# Reading a nanobody interface, one substitution at a time

The target is the YdhG-like domain-containing protein from Actinomycetota, shown here as a sequence that may be one domain of it: MDCTMTDDPFSAFLTKVRDDAEATVTALDATIRQATELDRAIKWGKLTYAVNGDFHHWICATSVSKTTVTVTFHFGGLLADPDHAFRQGSSAFLRMLDFTTPESIDADLVSRMVTAAVERLDYFTAHWKEISSGAMAPSAP

The binder is a nanobody, numbered like the target by simple position along the chain shown, and its starting sequence is the first template: QVQLQESGGGLVQPGGSLRLSCAASGTIASMFLLGWYRQAPGKERELVASIFNNGLTVYAESVEGRFTISRDNVKNTLYLQMNSLKPEDTAMYYCRDMMSRSWGQGTQVTVSS

Backbone model:
């Protein structure tokens, strides 16, 4: 409804977050969009990133708590994570990376996860039921 | 504390261009993340562009494709090139060291016919 009130989802999101999280959110935005020019929107109170405006199959989203800035990957459970960097969320596929400062951001890690999520999006959306049931391979470990 | 001074604002016709400058008292090469913010009357201050020490940039949707942020570490200066200006870009523009959260004093940009 309010696209006309928030023509600029990035700026609108930053207005809402604590002042000491702005630099971290901005650093994550640059890192997330470095590989691919993802669209941004505020969905569910989060700065949400999607390919070609497809927020139904969003790639990742940034949220800010009292102590951390978190990037949540929609299909994170289907991505290879050999170093066990993800924190598991409450659903089968949601995975999180937590940051407290811009200097703490592992930019190579974030970029690799975003790139993998974008490259595999069509495969995930076409086959996630078969992957969850074990009928098709998930990400290569 | 880093001290920042903006310049280059002014009155411009819609569709015109301006280039803002921000001089820093310290070496900006060591400043990890610098940004330009703007504040229109009655509105909250908002980030419009930022640039990392490695040259990577972030833009707000409303200015992407029209504004270009850059930094000259030799001259210790942050720039904002503003093209295709619209009346909606009318605001006080501020530069900021986003790590120390230090602000400049601002420079006015007015876009009107």
């Amino acid at each position: 409804m309010d696209c006309t009130m928030t023509d600029d989802p990035f700026s609108a999101f930053l207005t809402k977050v604590r002042d000491d999280a702005e630099a971290t959110v901005t650093a994550l935005d640059a890192t997330i969009r470095q590989a691919t020019e993802l669209d941004r929107a505020i969905k569910w109170g989060k700065l949400t990133y999607a390919v070609n405006g497809d927020f139904h199959h969003w790639i990742c989203a940034t949220s800010v708590s009292k102590t951390t800035v978190t990037v949540t990957f929609h299909f994170g459970g289907l991505l290879a994570d050999p170093d066990h960097a993800f924190r598991q969320g409450s659903s089968a596929f949601l995975r999180m990376l937590d940051f407290t400062t811009p200097e703490s951001i592992d930019a190579d890690l974030v970029s690799r996860m975003v790139t993998a999520a974008v490259e595999r999006l069509d495969y995930f959306t076409a086959h996630w039921k078969e992957i969850s049931s074990g009928a098709m391979a998930p990400s290569a470990p | 504390q880093v001290q920042l001074q903006e310049s280059g604002g002014g009155l411009v016709q819609p569709g015109g261009s301006l280039r803002l400058s921000c001089a820093a008292s310290g070496t900006i090469a060591s400043m990890f993340l610098l940004g330009w913010y703007r504040q229109a009357p009655g509105k909250e201050r908002e980030l419009v562009a930022s640039i990392f020490n490695n040259g990577l940039t972030v833009y707000a949707e409303s200015v992407e494709g029209r504004f270009t942020i850059s930094r000259d570490n030799v001259k210790n200066t942050l720039y904002l090139q503003m093209n295709s200006l619209k009346p909606e870009d009318t605001a006080m523009y501020y530069c900021r060291d986003m790590m120390s959260r230090s602000w400049g004093q601002g420079t006015q940009v007015t876009v009107s016919s």

Structures and outcomes here are all computed: each label comes from a structure prediction model's interface score, not from an assay.

## The second loop, from residue 52 to residue 59

The first variant makes two substitutions in CDR2, the nanobody's second binding loop: F52K and L56Y. Together they are predicted to be strongly damaging, so the template stays as it is. In the template, the binder's Phe52 rests against Ala27 and Ala30 on a target helix, while its Leu56 touches Ala30 and Gln34. Neither new side chain is placed with confidence. A likely factor is the charge of lysine, which suits an alanine surface poorly, but the pair cannot show how much each change contributes.

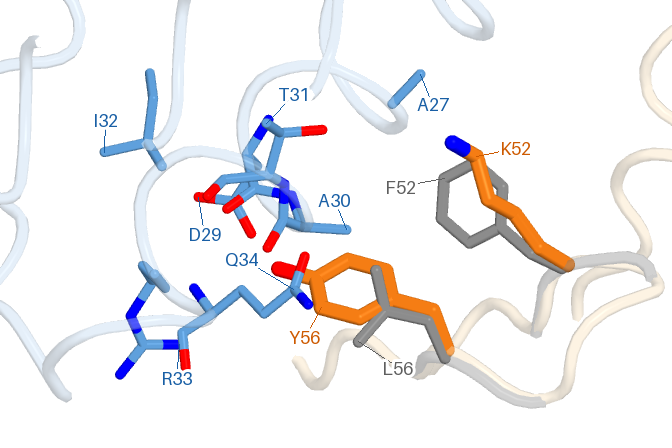
Close-up of F52K and L56Y laid onto the earlier design's pose, with the old side chains gray, the new ones orange, and target residues including Ala27, Ala30 and Gln34 blue. Only one of the repeated predictions is pictured each time, with dashes for its possible hydrogen bonds; the description keeps to bonds found in a majority of the models.

The next variant carries L56A and V58S. It ranks lower than the template, which is kept. Leu56 of the binder covers the target's Ala30 and Gln34, and its neighbor Val58 reaches Phe10, Thr26 and Ala30. The model gives no dependable position for either replacement. Both new side chains are less greasy than the old ones, and alanine is also much smaller than leucine, so lost nonpolar contact probably contributes.

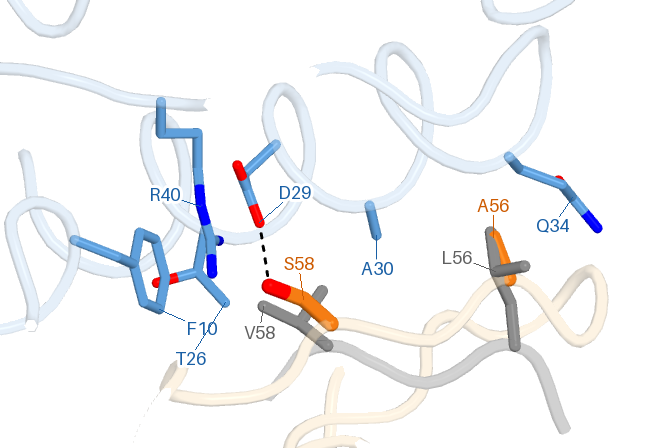
Close-up of L56A and V58S beside the target's Phe10, Thr26, Ala30 and Gln34.

F52R and Y59E come together in the following variant, and predicted affinity falls sharply. The template is unchanged. Phe52 again gives up its contact with the target's Ala27 and Ala30, this time to a charged arginine. At the binder's position 59, the template has a backbone hydrogen bond to the target's Arg40, and with glutamate there the contact can no longer be read with confidence. Placing a charge against the two alanines may be part of the problem, though the pair leaves the shares unresolved.

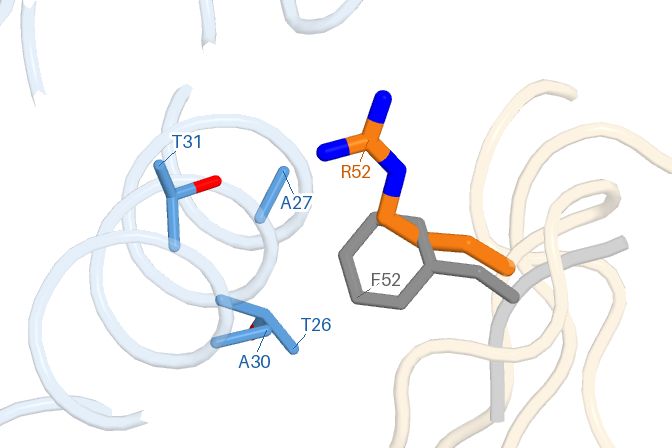
Close-up of F52R near the target's Thr26, Ala27, Ala30 and Thr31.

F52L is a single substitution, and it is predicted to be advantageous. It is carried forward, so the template now has Leu52. The smaller side chain still touches the target's Ala27 but no longer Ala30. Elsewhere, the binder's Glu46 loses its contact with Ser11, and the backbone hydrogen bonds from Leu47 to Ser11 and from Tyr59 to Arg40 also disappear. Leucine does keep the nonpolar character that suits alanine, but a shorter list of contacts does not explain a gain.

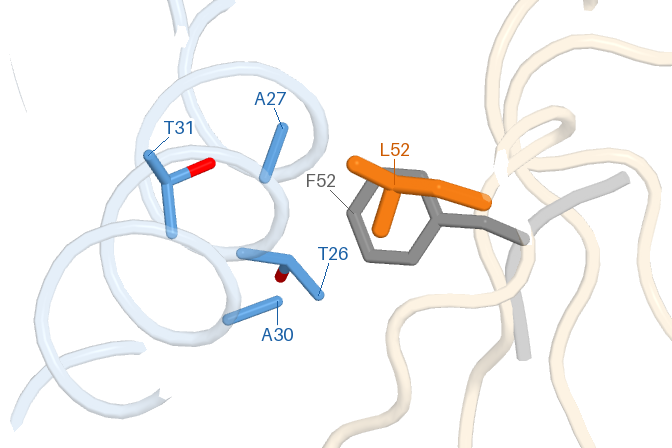
Close-up of F52L near the target's Thr26, Ala27, Ala30 and Thr31.

## The second loop together with Arg101

The next variant pairs L52Y with R101Y, the latter in CDR3, the third loop. Predicted binding is much weaker, and the template stands. Leu52 had been touching the target's Ala27. The binder's Arg101 had been lying against Asp19 and Asp20, with a salt bridge to Asp19. Neither tyrosine settles into a trustworthy position. Tyrosine has no positive charge to offer the two aspartates, which may account for some of the loss, but the change at position 52 could matter just as much.

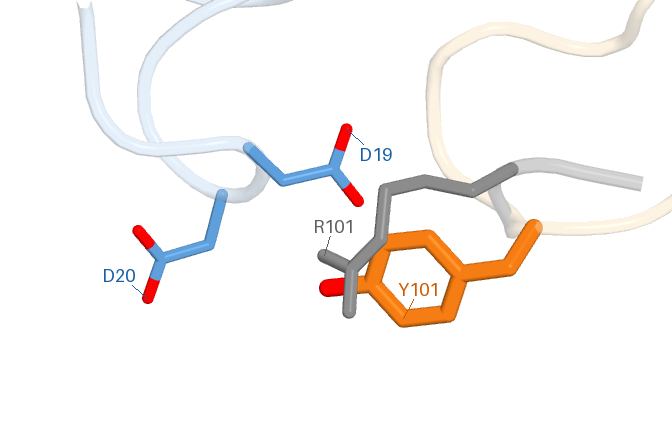
Close-up of R101Y laid onto the earlier design's pose, beside the target's Asp19 and Asp20.

V58I, made alone, adds only a little bulk to a nonpolar side chain in CDR2. Even so, it is expected to reduce affinity severely, and the template keeps Val58. Valine touches the target's Phe10, Thr26 and Ala30, whereas isoleucine is left with Phe10 only. The likely reading is that space is tight here and the larger side chain does not fit well.

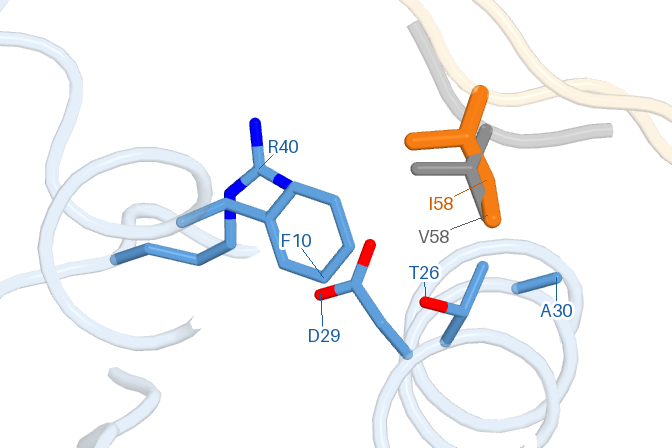
Close-up of V58I near the target's Phe10, Thr26, Ala30 and Arg40.

L56H and V58D form the next pair. This variant ranks far lower, and nothing is carried forward. The binder's Leu56 had been in contact with Ala30, Thr31 and Gln34, and Val58 with Phe10, Thr26 and Ala30. Both contacts become uncertain in the model. An acidic side chain is a poor replacement for valine against phenylalanine and alanine, which probably hurts, although histidine at position 56 may also do harm.

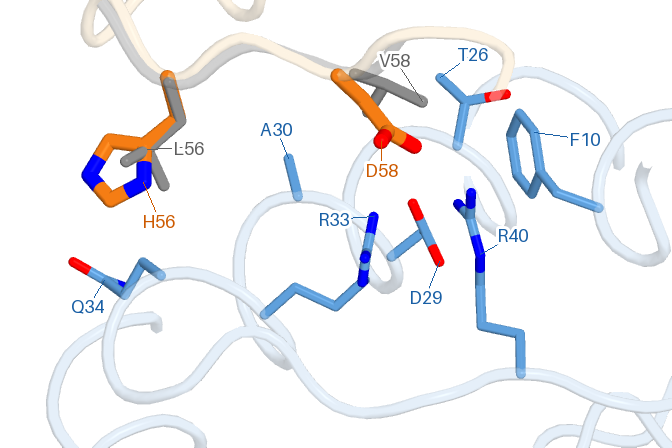
Close-up of L56H and V58D laid onto the earlier design's pose, near target residues including Phe10, Thr26, Ala30 and Gln34.

L52D now joins R101Y, and the combination is predicted to be strongly damaging. The template remains in place. Leu52 loses its nonpolar contact with the target's Ala27, and Arg101 loses its charge pairing with Asp19 along with its contact with Asp20. The variant removes a positive charge from the binder and adds a negative one, an unfavorable exchange if acidic target residues are close by. How the damage divides between the two positions is unknown.

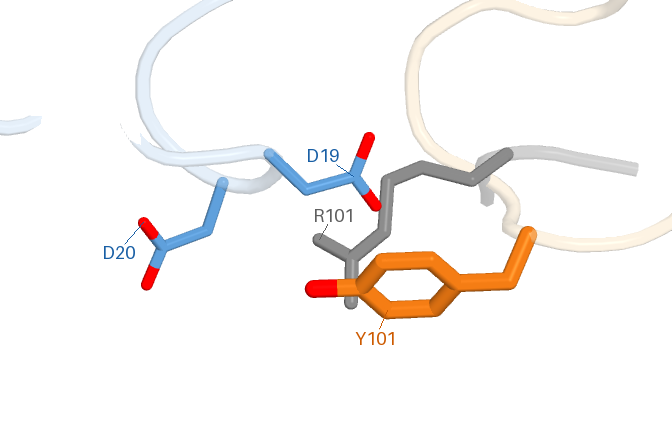
Close-up of R101Y laid onto the earlier design's pose, with the target's Asp19 and Asp20.

V58E and R101Q follow, and predicted affinity drops by a large margin. The template is retained. Val58 had been touching the target's Phe10, Thr26 and Ala30, and Arg101 had been paired with Asp19 and resting on Asp20. The model cannot place either new side chain reliably. Glutamate brings both charge and length to a nonpolar spot, while glutamine is polar but cannot form a salt bridge, so either change could plausibly contribute.

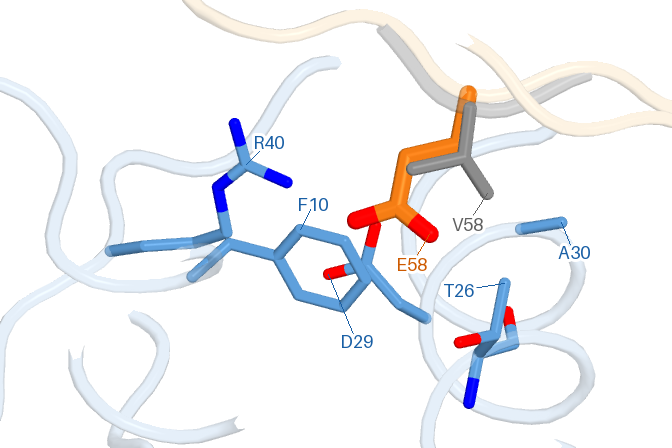
Close-up of V58E laid onto the earlier design's pose, near the target's Phe10, Thr26, Asp29, Ala30 and Arg40.

## Positions 59 and 96, and the loops around them

Y59F in CDR2 is combined with R96K in CDR3. This variant ranks higher than the template and replaces it, so Phe59 and Lys96 are carried forward with Leu52. Tyr59 had made only marginal contact with the target's Arg40, and Phe59 now has a backbone hydrogen bond to it. Arg96 had formed salt bridges with Asp19 and Glu22, of which Lys96 keeps the one to Glu22. The binder also gains a backbone hydrogen bond from Leu47 to Ser11, contact between Glu61 and Pro9, and a salt bridge from Glu64 to Arg33. These additions may explain the improvement, but they cannot be assigned to one substitution.

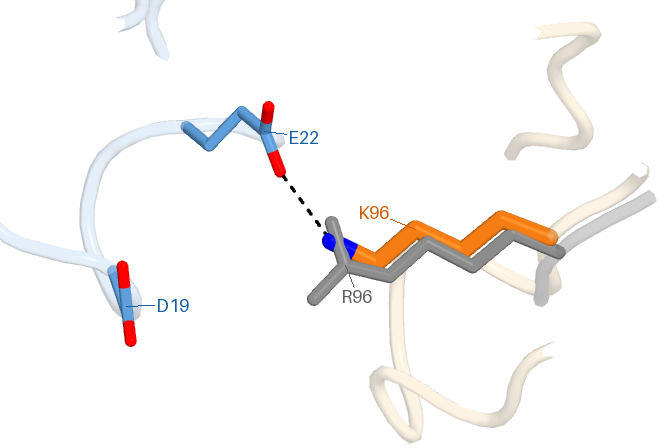
Close-up of R96K beside the target's Asp19 and Glu22.

L52V and R101S are tried next, and predicted binding is much weaker. The template does not change. Leu52 had been in contact with the target's Ala27 and Ala30, and Arg101 with Asp19 and Asp20. Valine is still nonpolar but shorter than leucine, and serine has no charge to set against the aspartates. Either loss might matter, and without a confident position for the new side chains the contacts cannot decide between them.

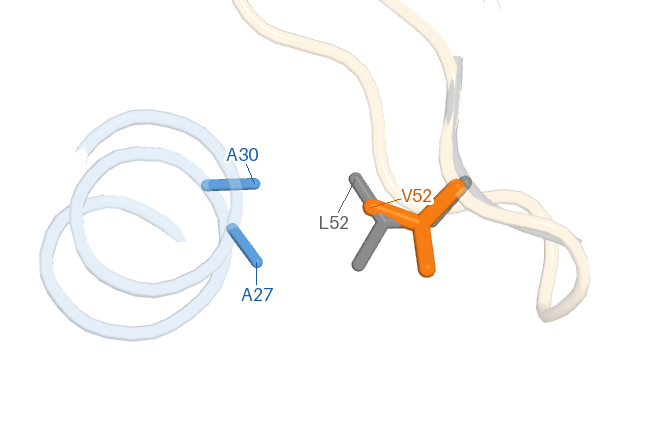
Close-up of L52V laid onto the earlier design's pose, near the target's Ala27 and Ala30.

F32S, in the first loop, CDR1, is paired with R101T. The result is expected to reduce affinity greatly, and the template is kept. Phe32 of the binder had been resting on Pro102, which sits in a target helix, while Arg101 lay against Asp19 and Asp20. Serine is small and polar, so it probably cannot replace the broad nonpolar contact of phenylalanine with proline. The change at position 101 still prevents a clean verdict.

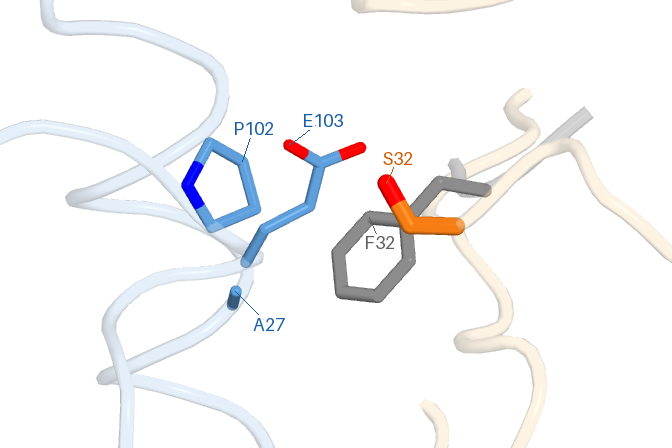
Close-up of F32S near the target's Ala27, Pro102 and Glu103.

L56Y and V58S return here, each seen earlier with a different partner and now together. The variant is predicted to be advantageous, and both substitutions enter the template. Leu56 had touched the target's Ala30 and Gln34, and Tyr56 touches Thr31 as well. Ser58 gives up Phe10 and Thr26 but keeps Ala30 and forms a hydrogen bond to Asp29. Elsewhere, the binder's Phe32 adds contact with Glu103, Leu47 reaches Thr26, and Glu61 hydrogen-bonds to the backbone of Phe10. There are losses too: Leu47's backbone hydrogen bond to Ser11, Lys96's salt bridge with Glu22, and Met98's contact with Ala23. The larger aromatic ring and the new polar contact plausibly outweigh these, but the two cannot be credited separately.

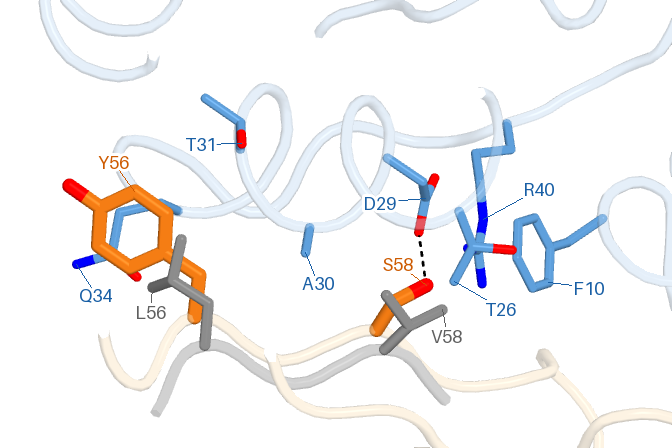
Close-up of L56Y and V58S near target residues including Asp29, Ala30, Thr31 and Gln34.

## The first loop, Phe32 and Leu33

F32H is a single substitution in CDR1. It is predicted to be strongly damaging, so Phe32 stays in the template. That phenylalanine touches the target's Pro102 and Glu103, and the model finds no reliable arrangement for histidine in its place. Histidine also has a ring, but a more polar one, which probably suits the proline less well.

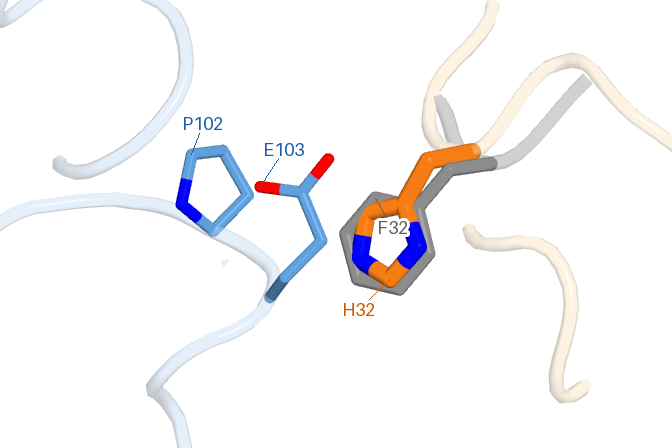
Close-up of F32H beside the target's Pro102 and Glu103.

L33D and F59Y come as a pair, the second restoring the original tyrosine at position 59. The variant ranks far lower, and the template is not altered. Leu33 of the binder sits against the target's Ala23 and Thr26, and position 59 has its backbone hydrogen bond to Arg40. Neither contact can be confirmed after the change. A negative charge in place of leucine is a plausible cause, although the return to tyrosine is not cleared.

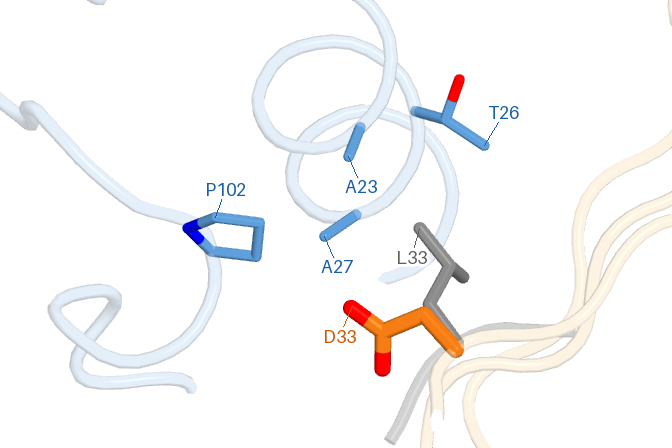
Close-up of L33D laid onto the earlier design's pose, near the target's Ala23, Thr26, Ala27 and Pro102.

F32N and L33W alter neighboring CDR1 residues, and predicted affinity falls steeply. The template is left as it was. Phe32 had been touching the target's Pro102 and Glu103, and Leu33 had been against Ala23 and Thr26. Asparagine is polar where phenylalanine was greasy, and tryptophan is much bulkier than leucine. Both could disturb the fit, and their effects are not separated.

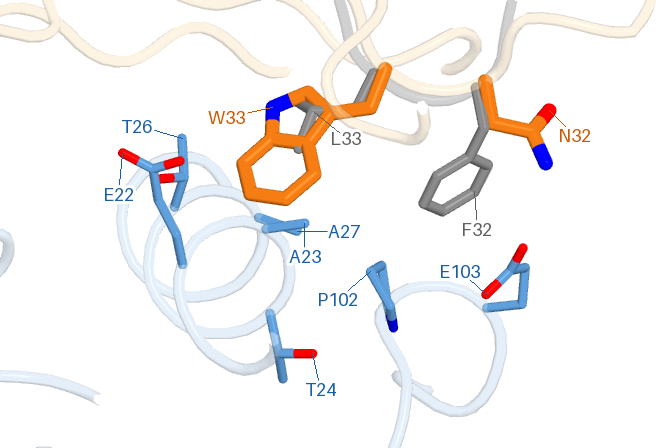
Close-up of F32N and L33W laid onto the earlier design's pose, near target residues including Ala23, Thr26, Pro102 and Glu103.

## The best design

The best design overall is the template that took in L56Y and V58S. It differs from the start by F52L, L56Y, V58S, Y59F and R96K, and it ranks far higher than the start in the predictions. Its sequence is: QVQLQESGGGLVQPGGSLRLSCAASGTIASMFLLGWYRQAPGKERELVASILNNGYTSFAESVEGRFTISRDNVKNTLYLQMNSLKPEDTAMYYCKDMMSRSWGQGTQVTVSS

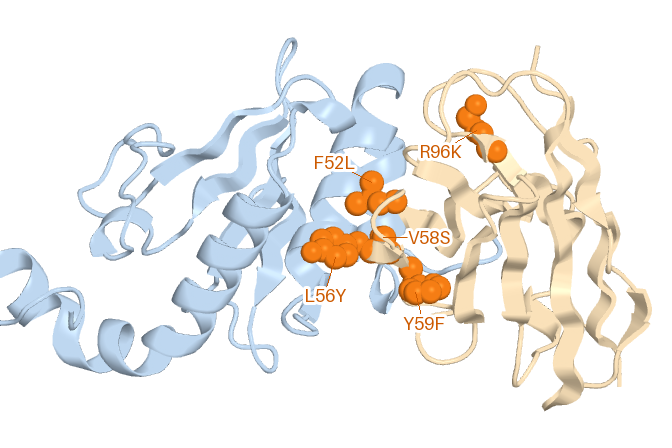
The whole complex, with the target pale blue, the binder pale orange, and the side chains that differ from the start shown as orange spheres.

## What this target wants from a binder

The predictions favor a mostly nonpolar center. At binder position 32, phenylalanine against the target's Pro102 is the clearest requirement: histidine alone is strongly damaging, and serine and asparagine also fail, though only in pairs. Leucine at position 33 suits Ala23 and Thr26. Aspartate and tryptophan both do badly there, again only alongside other changes.

In CDR2, leucine is the favored residue at position 52, facing Ala27, and it is the only change there tested alone. Lysine, arginine, aspartate, tyrosine and valine all appear in losing pairs, so the case against each is suggestive. Position 58 favors a small side chain. Isoleucine alone is strongly damaging, and the acids fail in pairs. Serine does well beside Tyr56 but poorly beside Ala56, in a different template. Tyrosine at 56 likewise succeeds with Ser58 and fails with Lys52, so these two positions are best chosen together.

Charge matters more toward the edges. The binder's Glu61 pairs with the target's Arg40, and Glu64 with Arg33 and Arg40. Both are worth keeping, although neither was varied. Phenylalanine at 59 and lysine at 96 are favored as a pair, but Lys96 shows no contact in the best design, so its own value is unclear. Every replacement of Arg101 came with another change and ranked far lower. Keeping it is the cautious choice, even though it too shows no contact in the best design.

What the predictions advise against is polar or charged side chains facing Pro102 and the helix alanines, and extra bulk at position 58.